# Design review: a nanobody against a Pseudomonas putida AraC/XylS-type domain

The target was an HTH araC/xylS-type domain-containing protein from Pseudomonas putida, possibly a single domain of the full protein.

Target sequence: MSLSLQGRLSRSRERLVKRLILDRLASGIEVQALADACYLSRSHFSRAFKRSTGVAPQLWIQQQRIVRARKLLRGSDLSLSQIALECGFCDQAHFCRSFARAVGDTPLGWRAGS

Starting nanobody: QVQLQESGGGLVQAGGSLRLSCTASGRTFVLYAMGWFRQAPGKDREFVAAISWDGRSTDNAGSVKGRFTISRDNAKNTVYLQMNSLKPEDTAVYYCAASYPDGVRAPEDYDYWGQGTQVTVSS

Predicted complex (target, then binder):
């Protein structure tokens, strides 16, 4: 028996929740909705998600927004405002601040350095 | 939503080569890992190869390792499968598929699929 199995999401629930987050990254998804999809309370879901992934749901969502932004910056000609929208940031200013904090470089600097 | 269209299938003699292409619609093709799968008559769909979004990482099924090469051209929204040293057992319908964020071997993890292209290898 694995010491890390207790309190985790099942493999199928973890895959479902990650898919929901990624499918709705741009439009946003509520942690309550993720918990509902797993038939868990919000607090139980958040603990189980963190045990399964190592981070809280909100942080995991933000990490995925940055991952998507990195791909679009180097793999497309989309504007910063289009990328912000596609990744689910409130606006371009929020995107630029969040990106710089997470990556250590501005979005345009990141695009140019590739 | 992504639409995928395969081409390049056909009839080829054993030992021959074919190059399959799969063209994707949309300006966000770069977000997707891409995969090739195949299905022979009476068999389950099986993994052939996958490539990461940036083309830096590939994974090949053991049965095609050393013979098939997956590649991509993000400027053309296209993924390729170069098939060399073809064998009669490679005869199948070949499907292109897209997954976000990673390419894996399990077909249920791929969100978008092409309609397939027939490859027939005569002995």

Numbering runs sequentially along each chain and follows no antibody scheme. All structures were modelled, and the effects on binding are estimates that no experiment has tested.

The starting design sat against the target's helices. In CDR1, T28 rested on the target's E86 and V30 on G75, while L31 lay against R68, K71 and L72. W53 of CDR2 also leaned on K71. In CDR3, Y100 met the target's L22, P101 reached K71, and D109 formed a salt bridge with R15. Each trial made one replacement in the parent, the best design up to that point.

## CDR3 and the target surface around L22

The first trial, P101E, replaced a binder proline that made a backbone hydrogen bond to the target's K71. The prediction was for a far better binder, and the variant became the parent. E101 held no steady target contact in this model, but neighbouring Y100 gained a hydrogen bond to the target's D23. Removing the rigid proline may have let the loop settle more favourably.

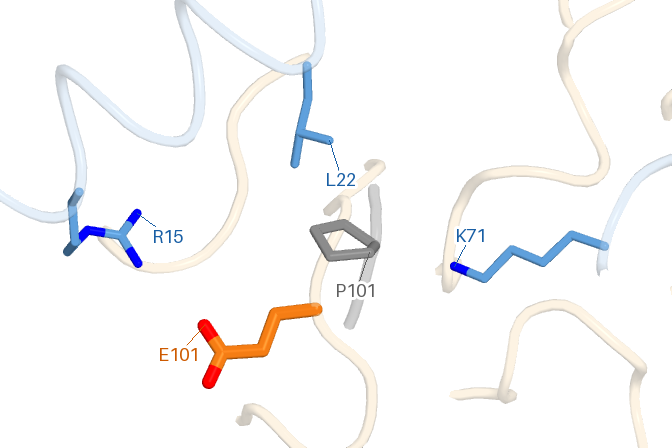
P101E near the target's R15, L22 and K71, with the old side chain in gray, the new one in orange and target residues in blue. Each close-up shows one of several predicted models, with close polar atoms joined by dashes; some don't hold up in repeat predictions, and the text doesn't count them.

A106S added a hydroxyl to a CDR3 residue with no steady hold on the target. Following this replacement, predicted binding was essentially unaltered, and the parent stayed. The serine found no partner either, which probably explains the indifference.

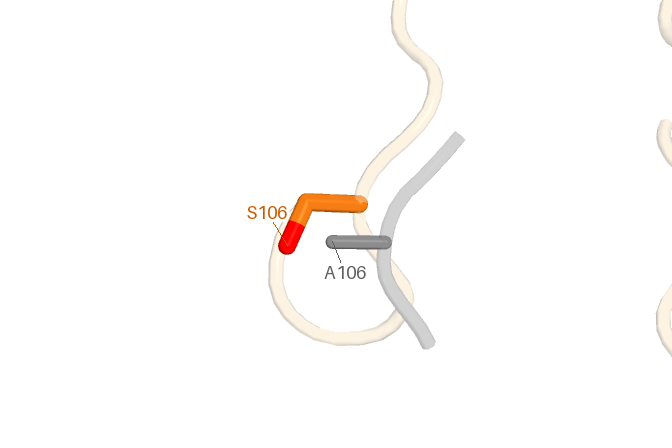
A106S, with no target residue close enough to draw.

E101Y put an aromatic ring in place of the new glutamate, which had no lasting contact. Between parent and variant, neither was the better predicted binder, so the glutamate was kept. The tyrosine only grazed the target's K18, L22 and W60, while the binder's T28 gained contact with E86 and its E108 with R15. That such different side chains served equally suggests the earlier gain owed more to losing proline than to adding charge.

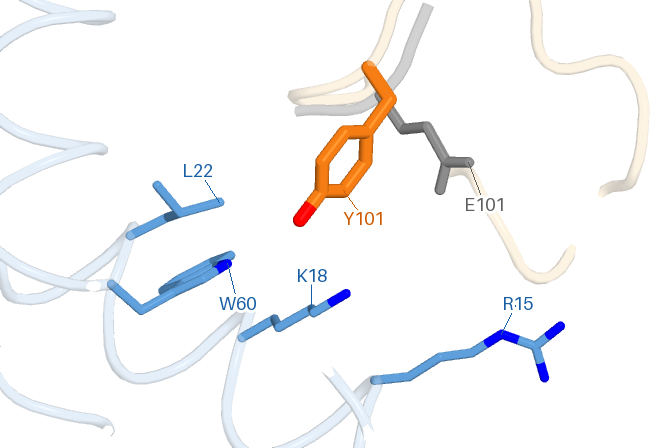
E101Y with the target's R15, K18, L22 and W60.

Y100Q replaced a binder tyrosine that lay against the target's L22 and hydrogen-bonded to both the L22 backbone and D23. The variant was rated a far worse binder in the model and was dropped. Glutamine still touched L22 but made neither bond, and the binder's E108 lost its backbone hydrogen bond to R15. A flexible amide apparently could not stand in for a rigid ring tipped with a hydroxyl.

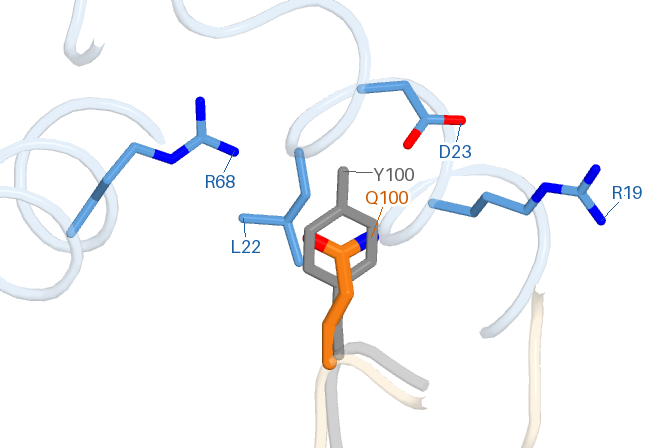
Y100Q with the target's R19, L22, D23 and R68.

Y100S shortened the same tyrosine, the partner of L22 and D23, to a small hydroxyl side chain. Computed binding fell sharply, and the tyrosine remained. Serine merely brushed the target's L22 and K71, so a hydroxyl seemed of little use without the ring's reach and surface.

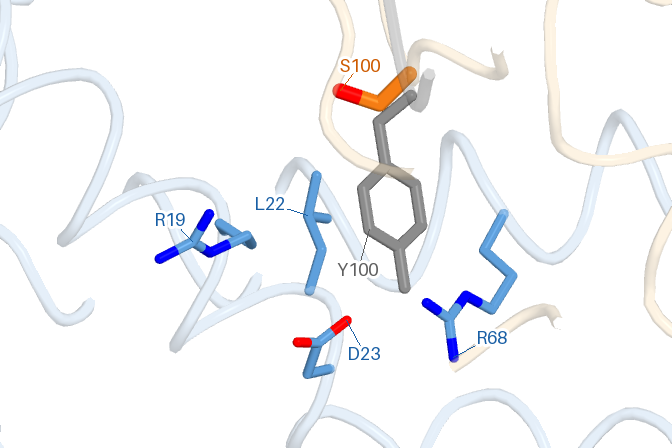
Y100S with the target's R19, L22, D23 and R68.

## CDR1 and the target surface from R68 to E86

R27L replaced a binder arginine that rested on the target's loop residue L78 and formed a salt bridge with E86. Of the two, the parent was the better predicted binder and was retained. Leucine made no steady contact, although the binder's T28 picked up a hydrogen bond to E86. It probably lacked the length and charge to span the two sites.

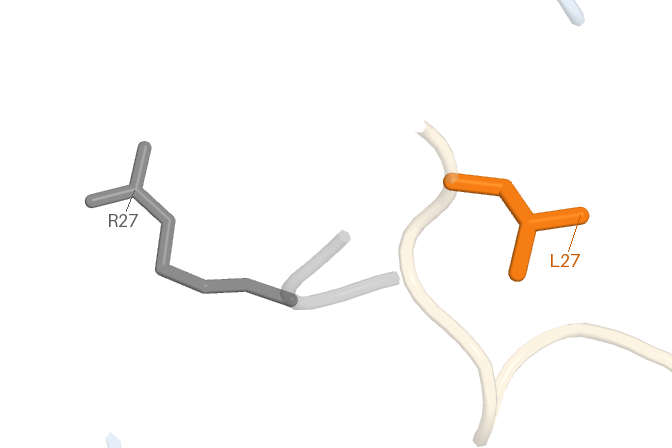
R27L, with the old binder laid onto the new pose and no target residue close enough to draw.

L31D introduced an acid where the binder's leucine had lain against R68, K71 and L72, with a backbone hydrogen bond to K71. The modelling marked it as a better binder, and it became the parent. D31 gave up the K71 and L72 contacts but stayed against R68 and formed a salt bridge with it. Nearby, the binder's R27 gained packing on E86, T28 on R68 and V30 on K71. Pairing with the target's positive charge appeared to be worth more than covering it with a hydrophobic side chain.

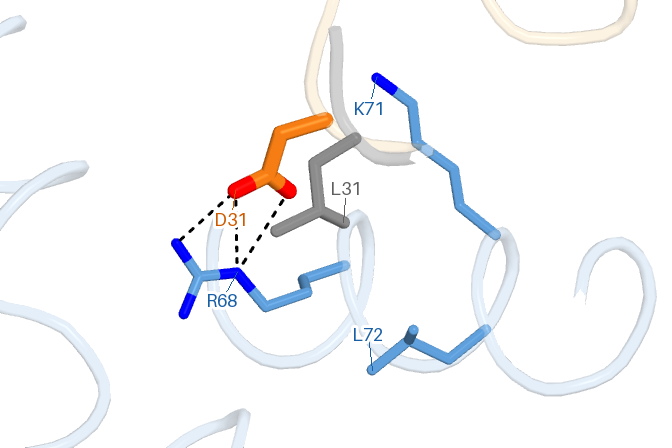
L31D with the target's R68, K71 and L72.

V30I added a methyl group to the binder valine seated on the target's K71, L72 and G75. Following it, predicted binding was greatly reduced, and valine was kept. Isoleucine touched the same residues. The binder's D31 gained a backbone hydrogen bond to K71 and its Y32 a hydrogen bond to D23, but Y100 lost the bond it made to the D23 backbone in this parent. The extra bulk may have shifted the binder in a tight seat, though the contacts alone do not explain so large a drop.

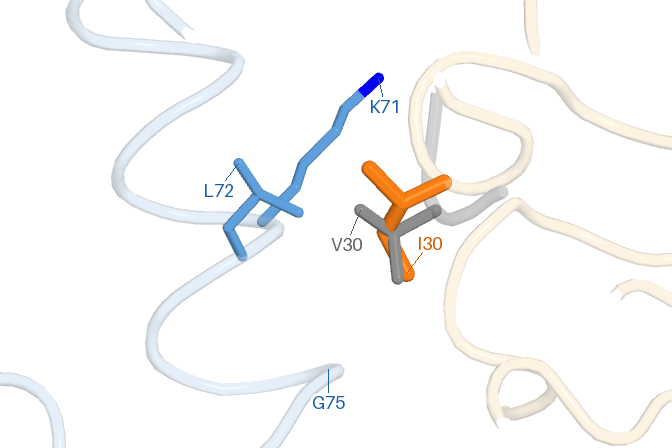
V30I with the target's K71, L72 and G75.

T28Q lengthened a binder threonine that touched both R68 and E86 of the target. The parent came out far ahead in predicted binding and stayed. Glutamine kept only R68, while the binder's R27 lost L78 and Y100 lost its bond to the D23 backbone. A compact residue here probably helped its neighbours stay in register.

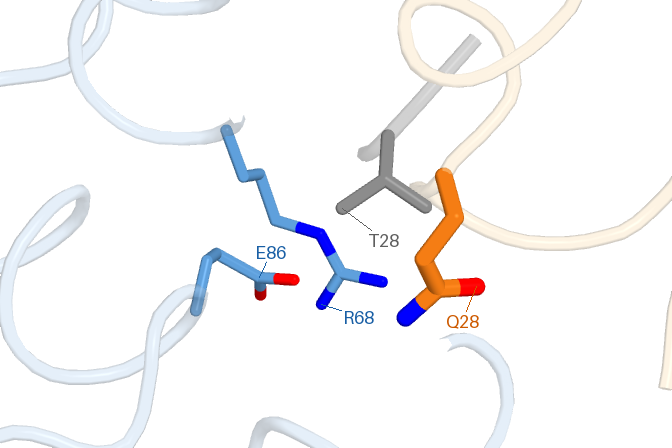
T28Q with the target's R68 and E86.

## Both loops around the target's R15 and D23

Y110I exchanged a CDR3 tyrosine that only skimmed the target's R15 for a branched aliphatic residue. It was computed to be a roughly neutral change and was not carried forward. Isoleucine skimmed R15 too, suggesting that the ring contributed little.

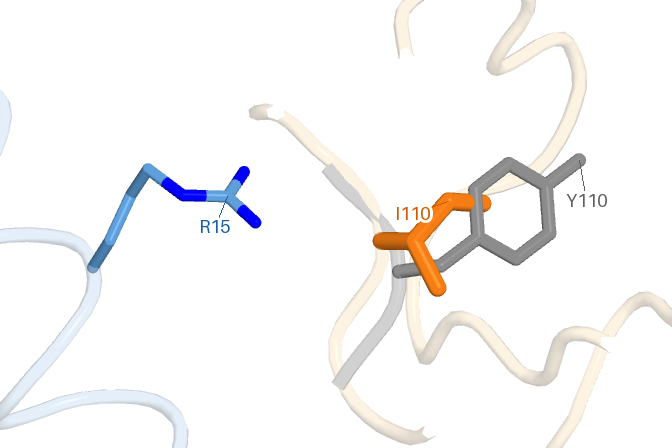
Y110I with the target's R15.

Y32N replaced a CDR1 tyrosine that had no steady target contact. Modelled binding dropped steeply, and the parent was retained. Asparagine made no steady contact either. The binder's D31 gained a backbone hydrogen bond to K71, but R27 lost L78, T28 lost R68 and Y100 lost its bond to the D23 backbone. These scattered losses suggest that the tyrosine supported the shape of the binding loops.

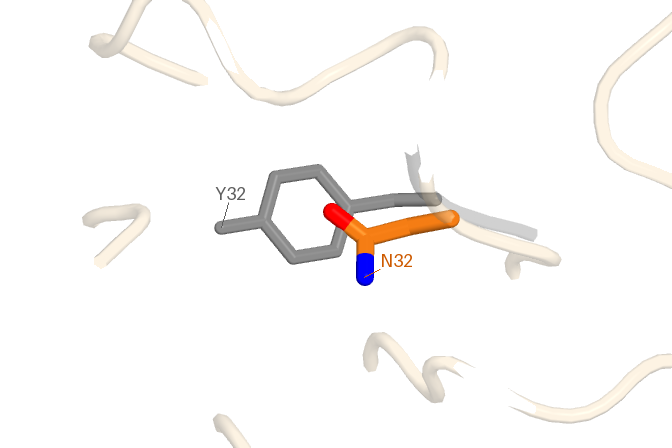
Y32N, with no target residue close enough to draw.

R27F placed a ring where the binder's arginine lay against the target's L78 and E86. The better predicted binder of the pair was the parent, which stayed. Phenylalanine left that site and only grazed D23. The binder's V30 lost G75, Y32 gained a hydrogen bond to D23, and Y100 traded R19 and the D23 backbone for R15 and K18. As with leucine, a hydrophobic residue seemed unable to hold this edge in place.

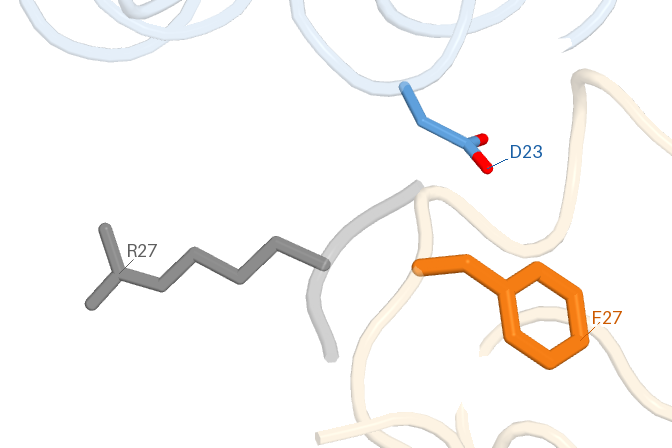
R27F with the target's D23, the old binder laid onto the new pose.

D111Q neutralised a CDR3 aspartate that formed a salt bridge with the target's R15 and rested on R19. The estimate was a worse binder, so the aspartate remained. Glutamine kept R19 but not the salt bridge, while the binder's Y100 lost R19 and D109 lost its backbone hydrogen bond to R15. Negative charge probably helped anchor the loop on this arginine-rich helix.

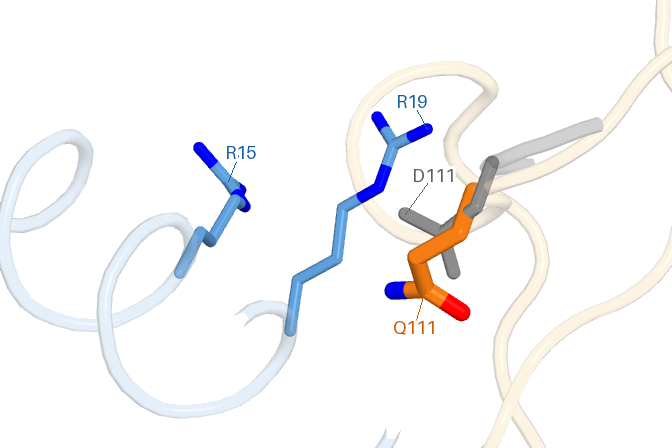
D111Q with the target's R15 and R19.

Y110F removed the hydroxyl from the binder tyrosine lying lightly against R15. Afterwards, predicted binding was about the same, and the parent was unchanged. Phenylalanine made the same glancing contact, consistent with a tolerant position on the periphery.

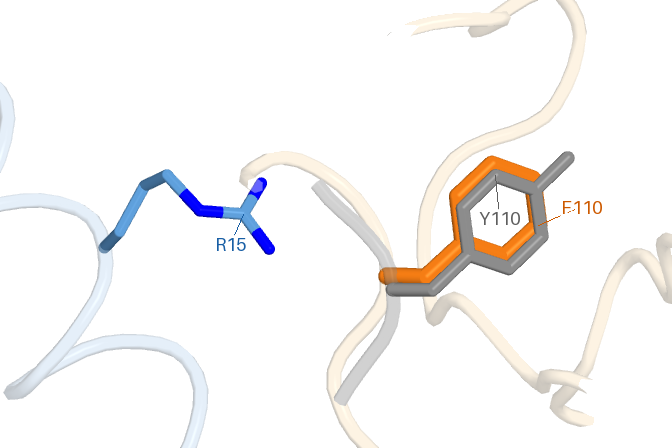
Y110F with the target's R15.

Y112D replaced a CDR3 tyrosine that hydrogen-bonded to the target's D23. Of the two designs, the parent was predicted to bind far better and was kept. The aspartate had no steady contact. The binder's Q1 gained a backbone hydrogen bond to D23 and Y100 reached K18, but Y100 lost the D23 backbone and R27 lost both L78 and E86. A short acid was probably a poor substitute for a hydrogen-bond donor facing another acid.

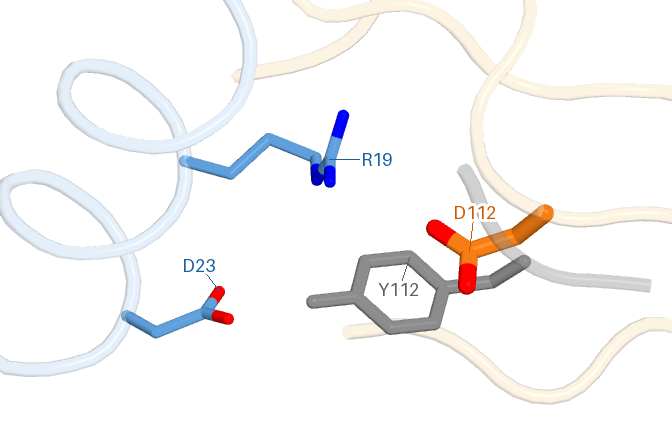
Y112D with the target's R19 and D23.

Y100F removed the hydroxyl from the binder tyrosine that lay on R19 and L22 and hydrogen-bonded to D23 and its backbone. This was a worse binder by prediction and was set aside. The ring stayed on R19 and L22, but the bonds to D23 disappeared. The penalty was milder than with glutamine or serine in the earlier parent, suggesting that ring and hydroxyl each contributed.

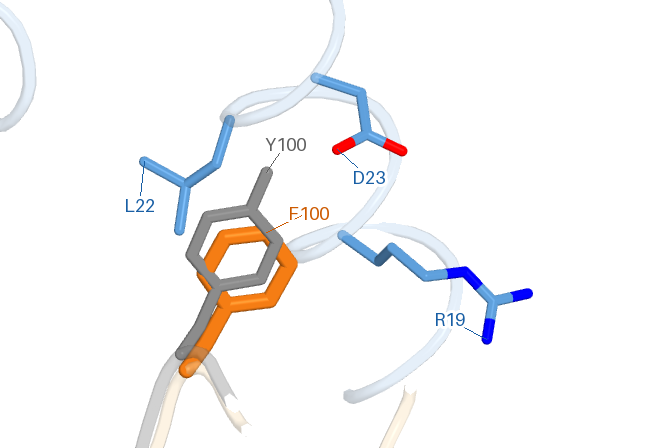
Y100F with the target's R19, L22 and D23.

## What the target favours

The best design carried P101E and L31D. It was predicted to bind far better than the start, with a confidently modelled interface.

Final nanobody: QVQLQESGGGLVQAGGSLRLSCTASGRTFVDYAMGWFRQAPGKDREFVAAISWDGRSTDNAGSVKGRFTISRDNAKNTVYLQMNSLKPEDTAVYYCAASYEDGVRAPEDYDYWGQGTQVTVSS

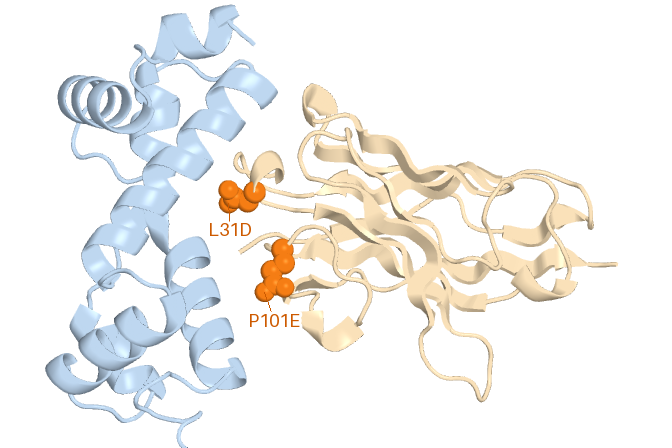
The final complex, with the target in pale blue, the binder in pale orange and side chains that differ from the start as orange spheres.

The predictions favoured acidic binder residues opposite the target's arginines, notably D31 at R68 and D111 at R15. In the final model, D109 also paired with R11, and E101 with R11 and R15, although tyrosine had served as well at 101 in an earlier parent. The target's D23 favoured tyrosines at binder positions 100 and 112, with the ring of Y100 covering R19 and L22.

In CDR1, the models preferred a long, basic R27 toward the target's L78 and E86, a compact T28 between R68 and E86, and a small V30 on K71, L72 and G75. Y32 appeared to matter indirectly. W53 of CDR2 rested on K71 but was never varied, while positions 106 and 110 tolerated the replacements tried.

The predictions argued against proline at 101, hydrophobic residues at 27, extra bulk at 28 or 30, neutralising D111, and giving up the tyrosines at 32, 100 or 112.